The target is a RecJ OB domain-containing protein from a Gemmatimonadota bacterium.

Target sequence: MSLPDVPGRGRESLQGVDMELAAKNHKATFRVLDSMEAPHGGWFLKLRFAAGDAPTLRELKGATLLVSSPDEATSFEVKVHGFPLFGGHPSDDRLHRTGRVDLHVAVLDGNERSIGLKWKVSGPLQ

Starting minibinder sequence: SLITPAEIERYVRFMMEIAIKYAEGNPREIGEYIQELWEFVRSQGMEREDFVRLVKEELRKAYQ

A model of the two together, with the target as the first chain:
């Protein structure tokens, strides 16, 4: 059975799967509140959740995200190396309560890139 | 890597804001993070007196 962009597919037999797949494909969008280059490479980002399905920290660690300038003229991929704190840790509860998460990311494309205030960060990418 | 005193100073302020947010008022967690931050910025040439001054400034701003 094909799933075209037209209604009429057998939704009841696939409803749970369709909802789960849709939820897994809803990318989160964050805005950059602050950024700086990290001491050993990459960038530290302070992010505020803006839209989509908020990921868990497990889903963020090691994930690939898309960084876009506010006018969307520039975009590039970054990889999440981890969270910038030592001795402490972020939590899913803190992200959910505050809408804030801080990341250490690496730019993937080999070009020198900057990440600025009000930039968009979206993902994880599949 | 951080090269200049201004970059090191910006890093301390940036990381202290993160640490204060994560600790949510738990002084042990803040202290552990401050110690780890010190070990790093010391390796980059920051003097202890300057580090302590910046950390105190950030704590004062956060807790007024």

All structures and binding changes described here are computational predictions, not experimental observations.

Problem: What does I18R, in the binder's first helix, do to the starting design?

Solution: I18R is predicted to be harmful. Neither version has a reliable placement on the target, so contacts cannot explain why. The starting design remains the parent, the best design so far, on which the next edit is made.

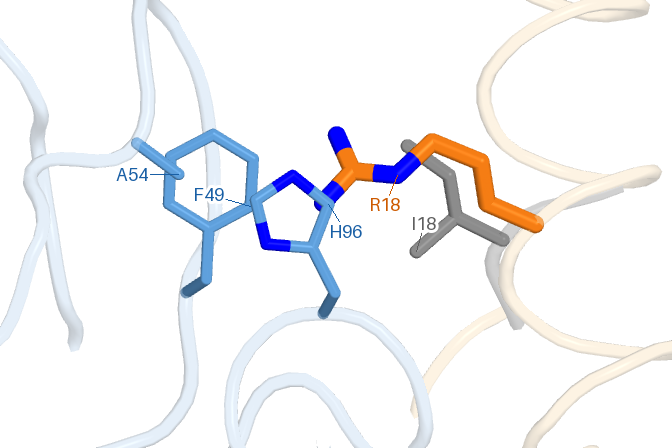
I18R is shown with the old binder laid onto the new pose, the old side chain in gray, the new one in orange and target F49, A54 and H96 in blue. Throughout, dashed lines are the polar contacts of just the one model drawn; only those that persist from model to model count as bonds in the text.

Problem: How does E17R, a charge reversal in the same helix, fare?

Solution: With E17R, predicted binding is weaker. The binder's placement is again too uncertain to interpret, and the edit is dropped.

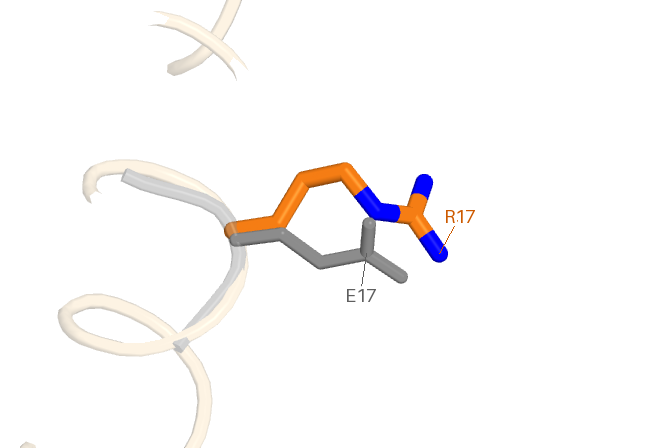
E17R is shown with the old binder laid onto the new pose and no target residue near enough to draw.

Problem: What follows from I3M, in the loop at the binder's N-terminus?

Solution: I3M greatly improves predicted binding. The binder now takes a well-defined position, with its M3 against target P39. Flexible methionine may fit the proline ring better than branched isoleucine, though one contact hardly explains so large a change. This mutant becomes the parent.

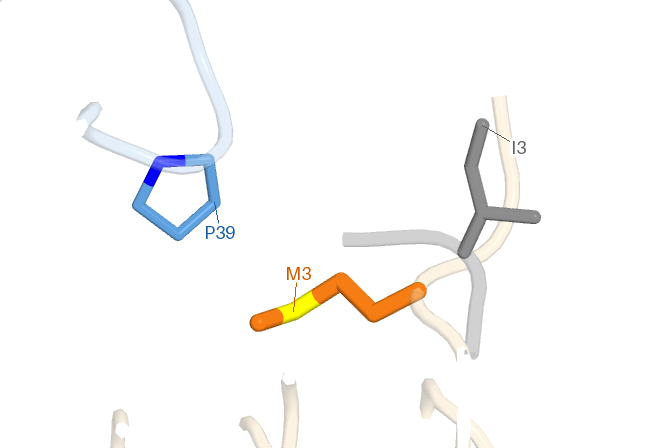
I3M is shown beside target P39.

Problem: What is the effect of F14D in the first helix?

Solution: F14D is predicted to be very damaging and is rejected. Binder F14 rests against target D34, S35, M36, F44 and K46, and its backbone hydrogen-bonds to that lysine. The mutant cannot be placed reliably, plausibly because it gives up a broad nonpolar ring.

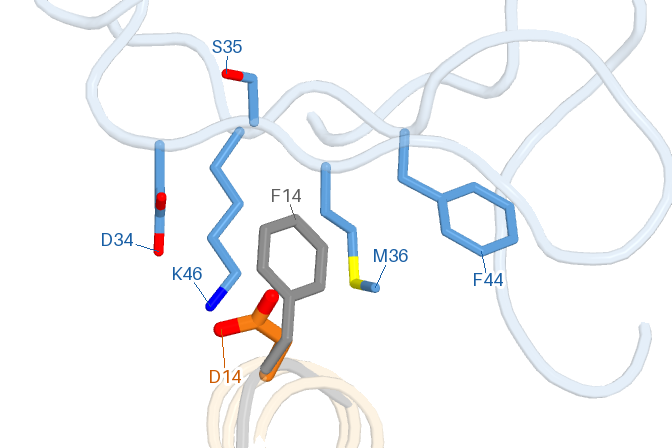
F14D is overlaid on the parent's pose, with target D34, S35, M36, F44 and K46.

Problem: Does E47S, in a binder loop, make a difference?

Solution: E47S leaves predicted binding about unchanged. Neither side chain makes lasting contact with the target. Elsewhere, binder Y22 gains a hydrogen bond to target D102, while binder L37 loses contact with target F86. The parent keeps E47.

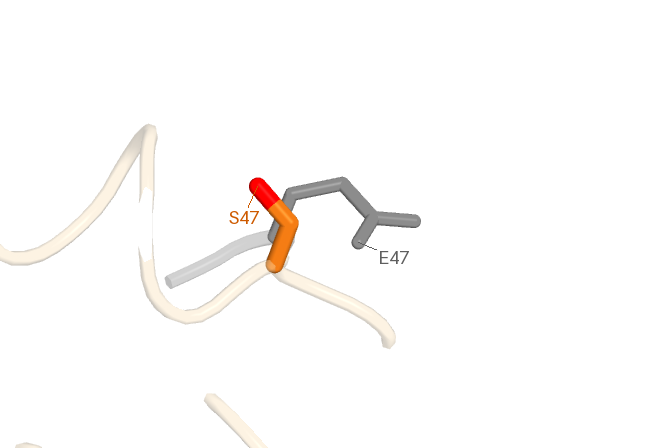
E47S is shown with no target residue close enough to draw.

Problem: What happens with I18A in the first helix?

Solution: Predicted binding is much weaker with I18A, so the parent stays. Binder I18 nestles against target K46, P84 and D102, whereas the mutant has no dependable binding mode. Alanine is probably too small to fill that space.

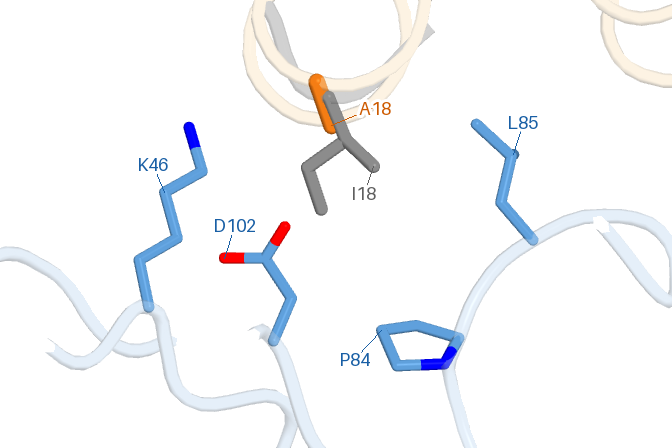
I18A is overlaid on the parent's pose, with target K46, P84, L85 and D102.

Problem: How does L37I, an exchange of isomers in the second helix, compare?

Solution: L37I is predicted to be highly advantageous and is carried forward. Binder L37 leans on target F86, while I37 only grazes target L85. Binder E36 now meets target L85 and hydrogen-bonds to the backbone of target F86, and binder Y22 hydrogen-bonds to target D102, although binder Y33 loses contact with target F86. The benefit seems indirect: moving the side chain's branch point may help its neighbours settle onto the target.

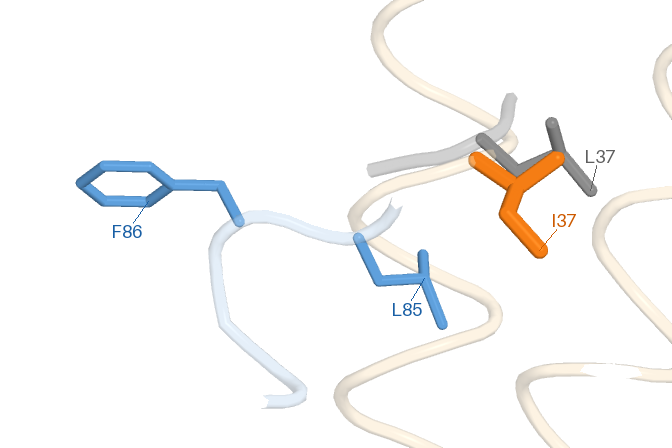
L37I is shown with target L85 and F86.

Problem: What does K21F do in the first helix?

Solution: K21F makes predicted binding stronger and joins the parent. Binder K21 forms a salt bridge with target D102 but sits near the positive target R100. F21 instead lies against target R94, T98 and R100. Binder E17 also gains a salt bridge with target R100 and no longer crowds the negative target D34. Less repulsion, plus a ring that can lie along arginine side chains, probably outweighs the lost ion pair.

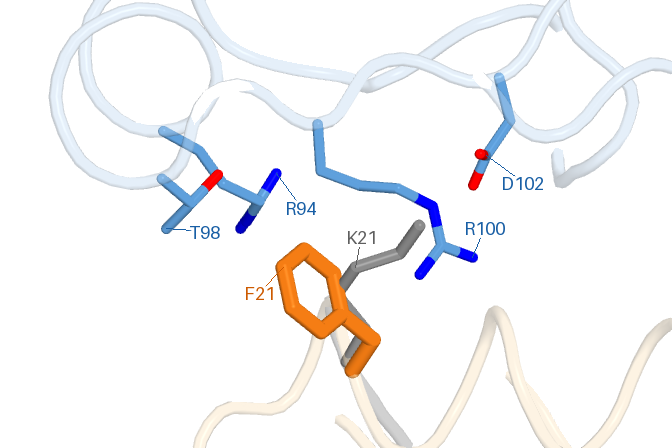
K21F is shown with target R94, T98, R100 and D102.

Problem: How does F14N, which puts a neutral amide in the first helix, fare?

Solution: F14N sharply reduces predicted binding and is discarded. The ring that covers the patch around target M36 and F44 is gone, and the binder's position becomes uncertain. Since asparagine is uncharged, charge alone is unlikely to explain the F14D result.

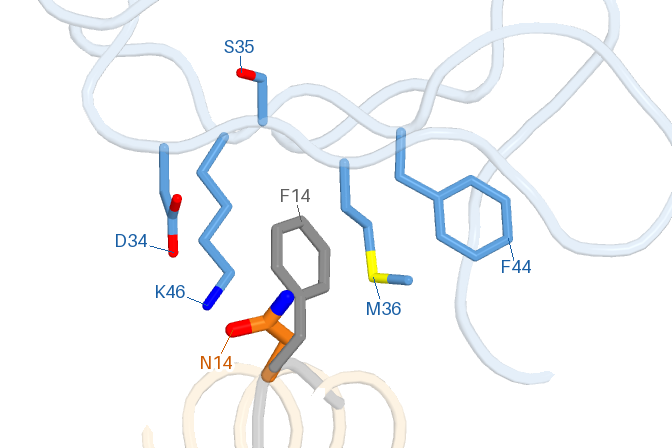
F14N is overlaid on the parent's pose, near target D34, S35, M36, F44 and K46.

Problem: What about F14M, with a flexible, nonpolar side chain?

Solution: F14M is predicted to be very harmful, and F14 stays. Methionine reaches the same target residues as phenylalanine, but the backbone hydrogen bond to target K46 is lost. Nonpolar character seems insufficient without the ring's flat, rigid shape.

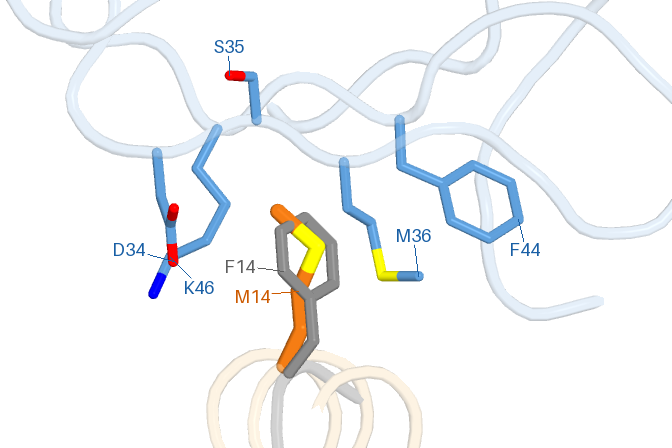
F14M is shown with target D34, S35, M36, F44 and K46.

Problem: What comes of F14H, which exchanges one aromatic ring for another?

Solution: Predicted binding is far weaker with F14H, which is set aside. The parent's fit against target M36 and F44 gives way to an ill-defined complex. Histidine may be too small and polar for this patch.

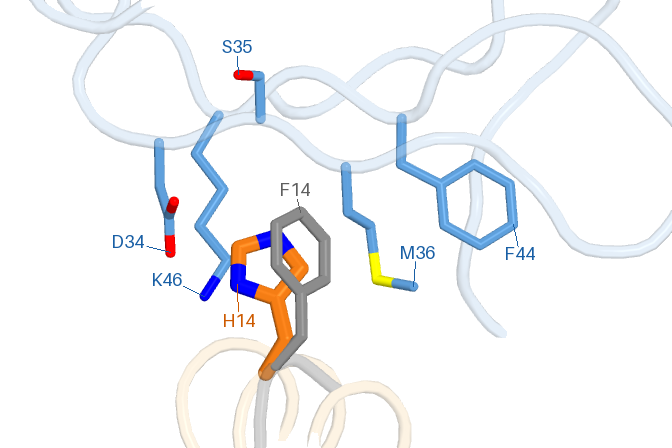
F14H is overlaid on the parent's pose, beside target D34, S35, M36, F44 and K46.

Problem: How does the design respond to E36V in the second helix?

Solution: E36V is predicted to be tolerated, without a gain, so it is not kept. Binder E36 rests on target F86, which valine merely brushes. Binder Y22 also loses its hydrogen bond to target D102, suggesting that this bond contributes little.

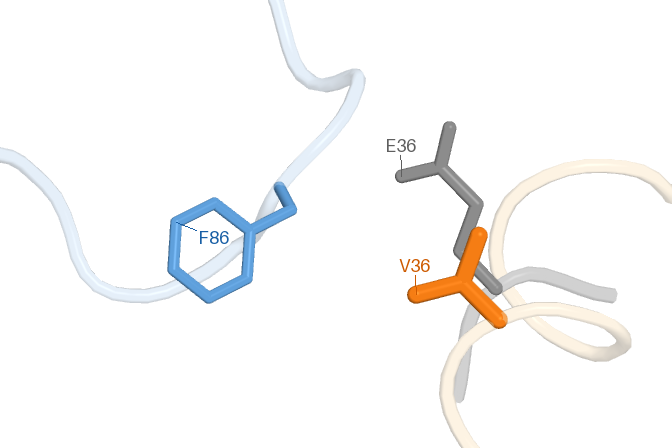
E36V is shown beside target F86.

Problem: What results from F14V, a branched side chain in the first helix?

Solution: F14V greatly reduces predicted binding, and the parent stands. Valine retains contact with target M36 but not D34, S35, F44 or K46. It is likely too short to span the patch.

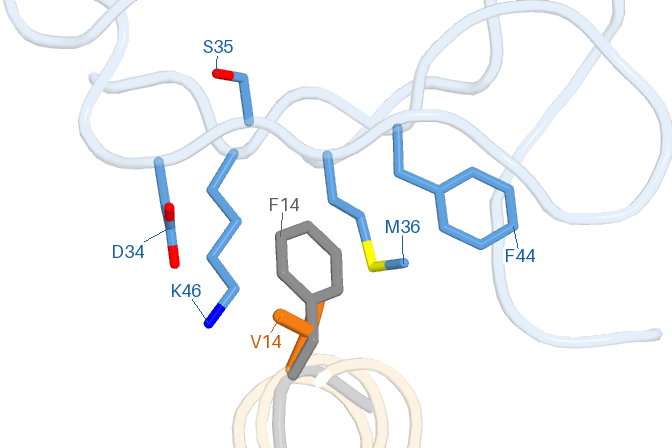
F14V is shown with target D34, S35, M36, F44 and K46.

Problem: What does Y22W, a larger ring in the first helix, change?

Solution: Predicted binding is essentially unchanged by Y22W. Binder Y22 touches target L85, P90 and R94, hydrogen-bonding to target D102 and, through its own backbone, to R94. Tryptophan keeps all of this and adds target F83, P84 and G88. The wider contact brings no evident benefit, so Y22 stays.

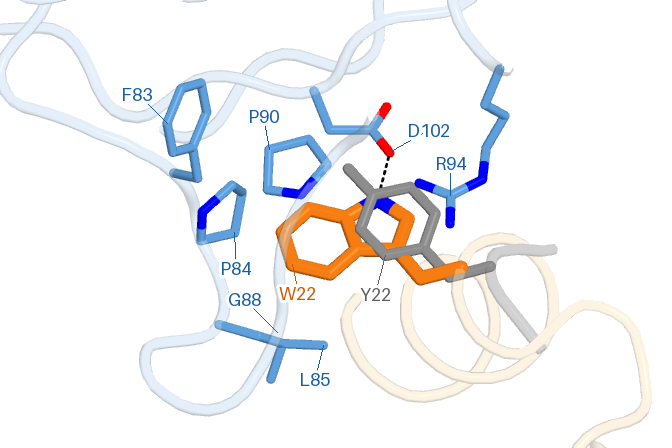
Y22W is shown with target F83, P84, L85, G88, P90, R94 and D102.

Problem: How does Y33L in the second helix fare?

Solution: Y33L is predicted to be harmless but no help, and it is not adopted. Leucine keeps the tyrosine's contact with target L85 and adds target G87 and G88, while binder Y22 loses touch with target L85. These shifts may cancel.

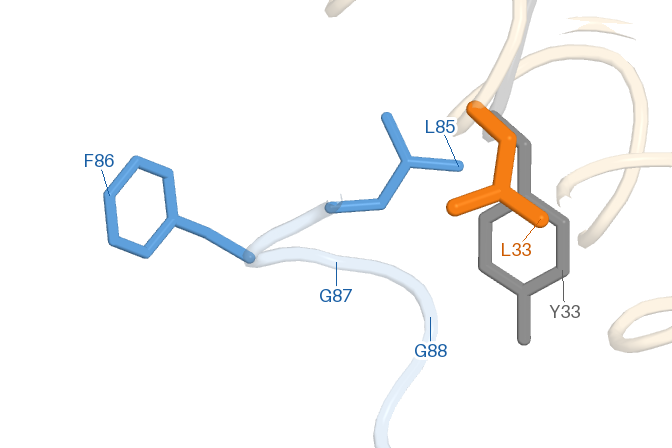
Y33L is shown with target L85, F86, G87 and G88.

Problem: What happens when I18D puts an acid in the first helix?

Solution: I18D is predicted to be severely damaging and is rejected. Binder I18 fits against target K46, P84, L85 and D102. Aspartate forms salt bridges with target K46 and R100 but lies near the negative D102. Binder Y22 loses its hydrogen bonds to target R94 and D102, and binder Y33 parts from target L85. As with I18A, nonpolar bulk is lost, and the new ion pairs apparently cannot compensate.

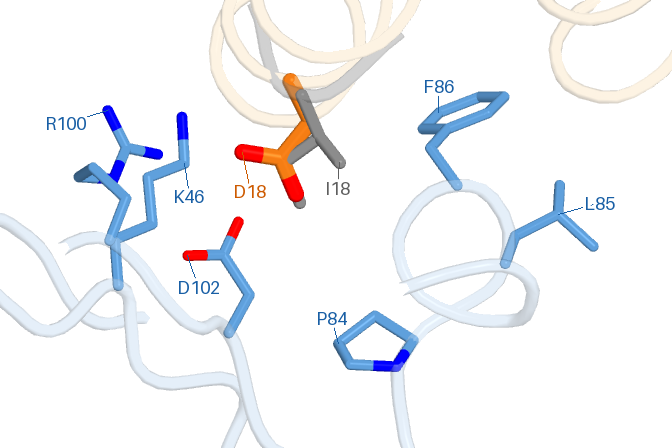
I18D is shown with target K46, P84, L85, F86, R100 and D102.

Problem: What is the effect of E36F in the second helix?

Solution: E36F leaves predicted binding much the same, so E36 remains. The ring keeps the glutamate's contact with target F86 and adds target L85, while binder Y22 loses its hydrogen bond to target D102. Taken with E36V, this suggests a permissive position.

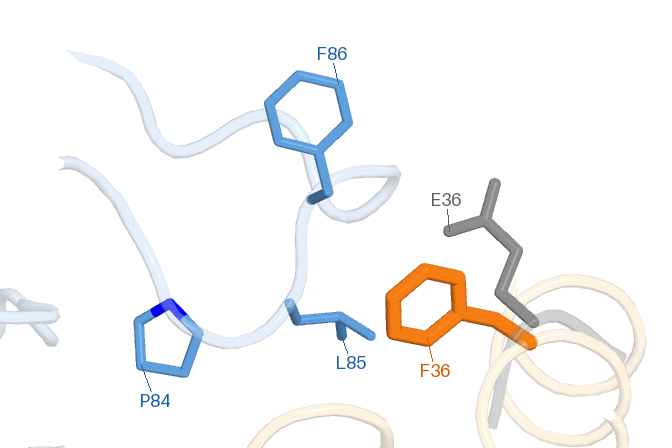
E36F is shown with target P84, L85 and F86.

Problem: How does Y22H, a smaller ring in the first helix, compare?

Solution: Y22H is predicted to be tolerated, with no advantage, and is not kept. Histidine retains contact with target P90 and the backbone hydrogen bond to target R94. The tyrosine's packing against target L85 and R94 and its bond to target D102 are lost, and so appear dispensable.

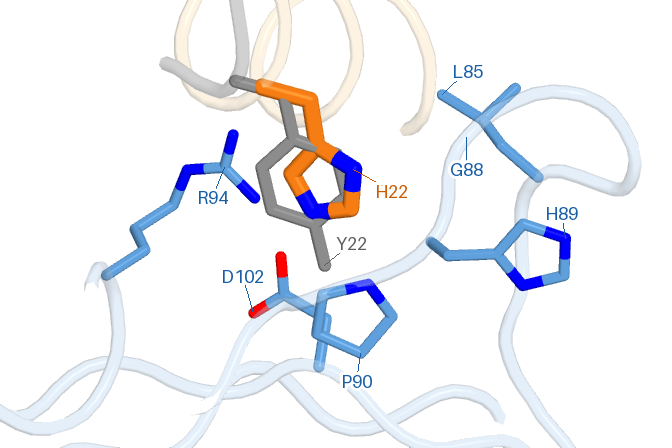
Y22H is shown with target L85, G88, H89, P90, R94 and D102.

Problem: What does F14S, a small hydroxyl side chain in the first helix, do?

Solution: With F14S, predicted binding is much weaker, and the parent is retained. The mutant has no clear position on the target, presumably because serine cannot cover the surface around target M36, F44 and K46 as phenylalanine does.

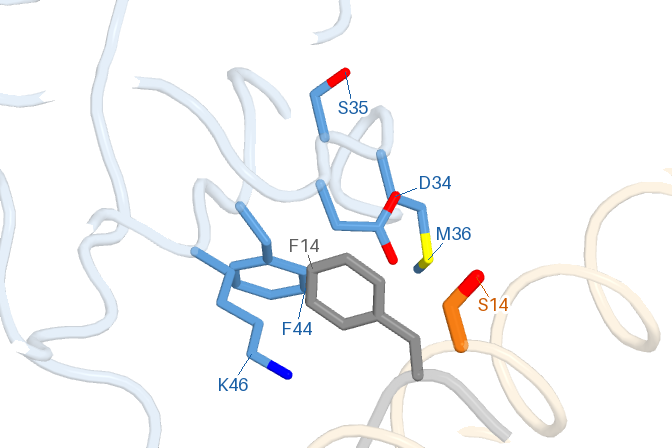
F14S is overlaid on the parent's pose, with target D34, S35, M36, F44 and K46.

The best design overall carries I3M, L37I and K21F. Its interface is modelled with confidence, and its predicted binding is far stronger than that of the start.

Final sequence: SLMTPAEIERYVRFMMEIAIFYAEGNPREIGEYIQEIWEFVRSQGMEREDFVRLVKEELRKAYQ

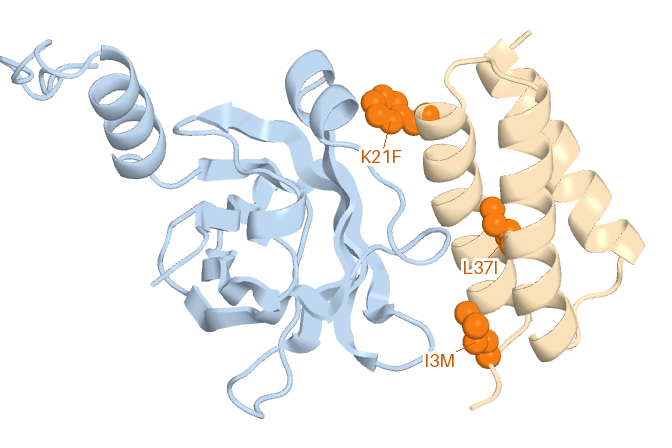
The final complex is shown with the target in pale blue, the binder in pale orange and the side chains from I3M, L37I and K21F as orange spheres.

For this target, the predictions favor a nonpolar core on the binder's first helix: phenylalanine at 14, over the target strands bearing M36, F44 and K46, and isoleucine at 18, beside target P84 and L85. They also favor methionine at binder position 3, next to target P39, phenylalanine over lysine at 21, among the target's arginines, and isoleucine over leucine at 37. Complementary charges surround this core in the model, pairing binder R10 with target D34, binder E17 with target K46 and R100, and binder E24 with target R94 and R97, though no mutant tests R10 or E24.

Binder positions 22, 33, 36 and 47 accept the alternatives tried without a predicted gain. The predictions argue against reversing the charge at binder position 17, shrinking or charging the side chain at 18, and replacing the phenyl ring at 14, even with the nonpolar or aromatic residues tried here.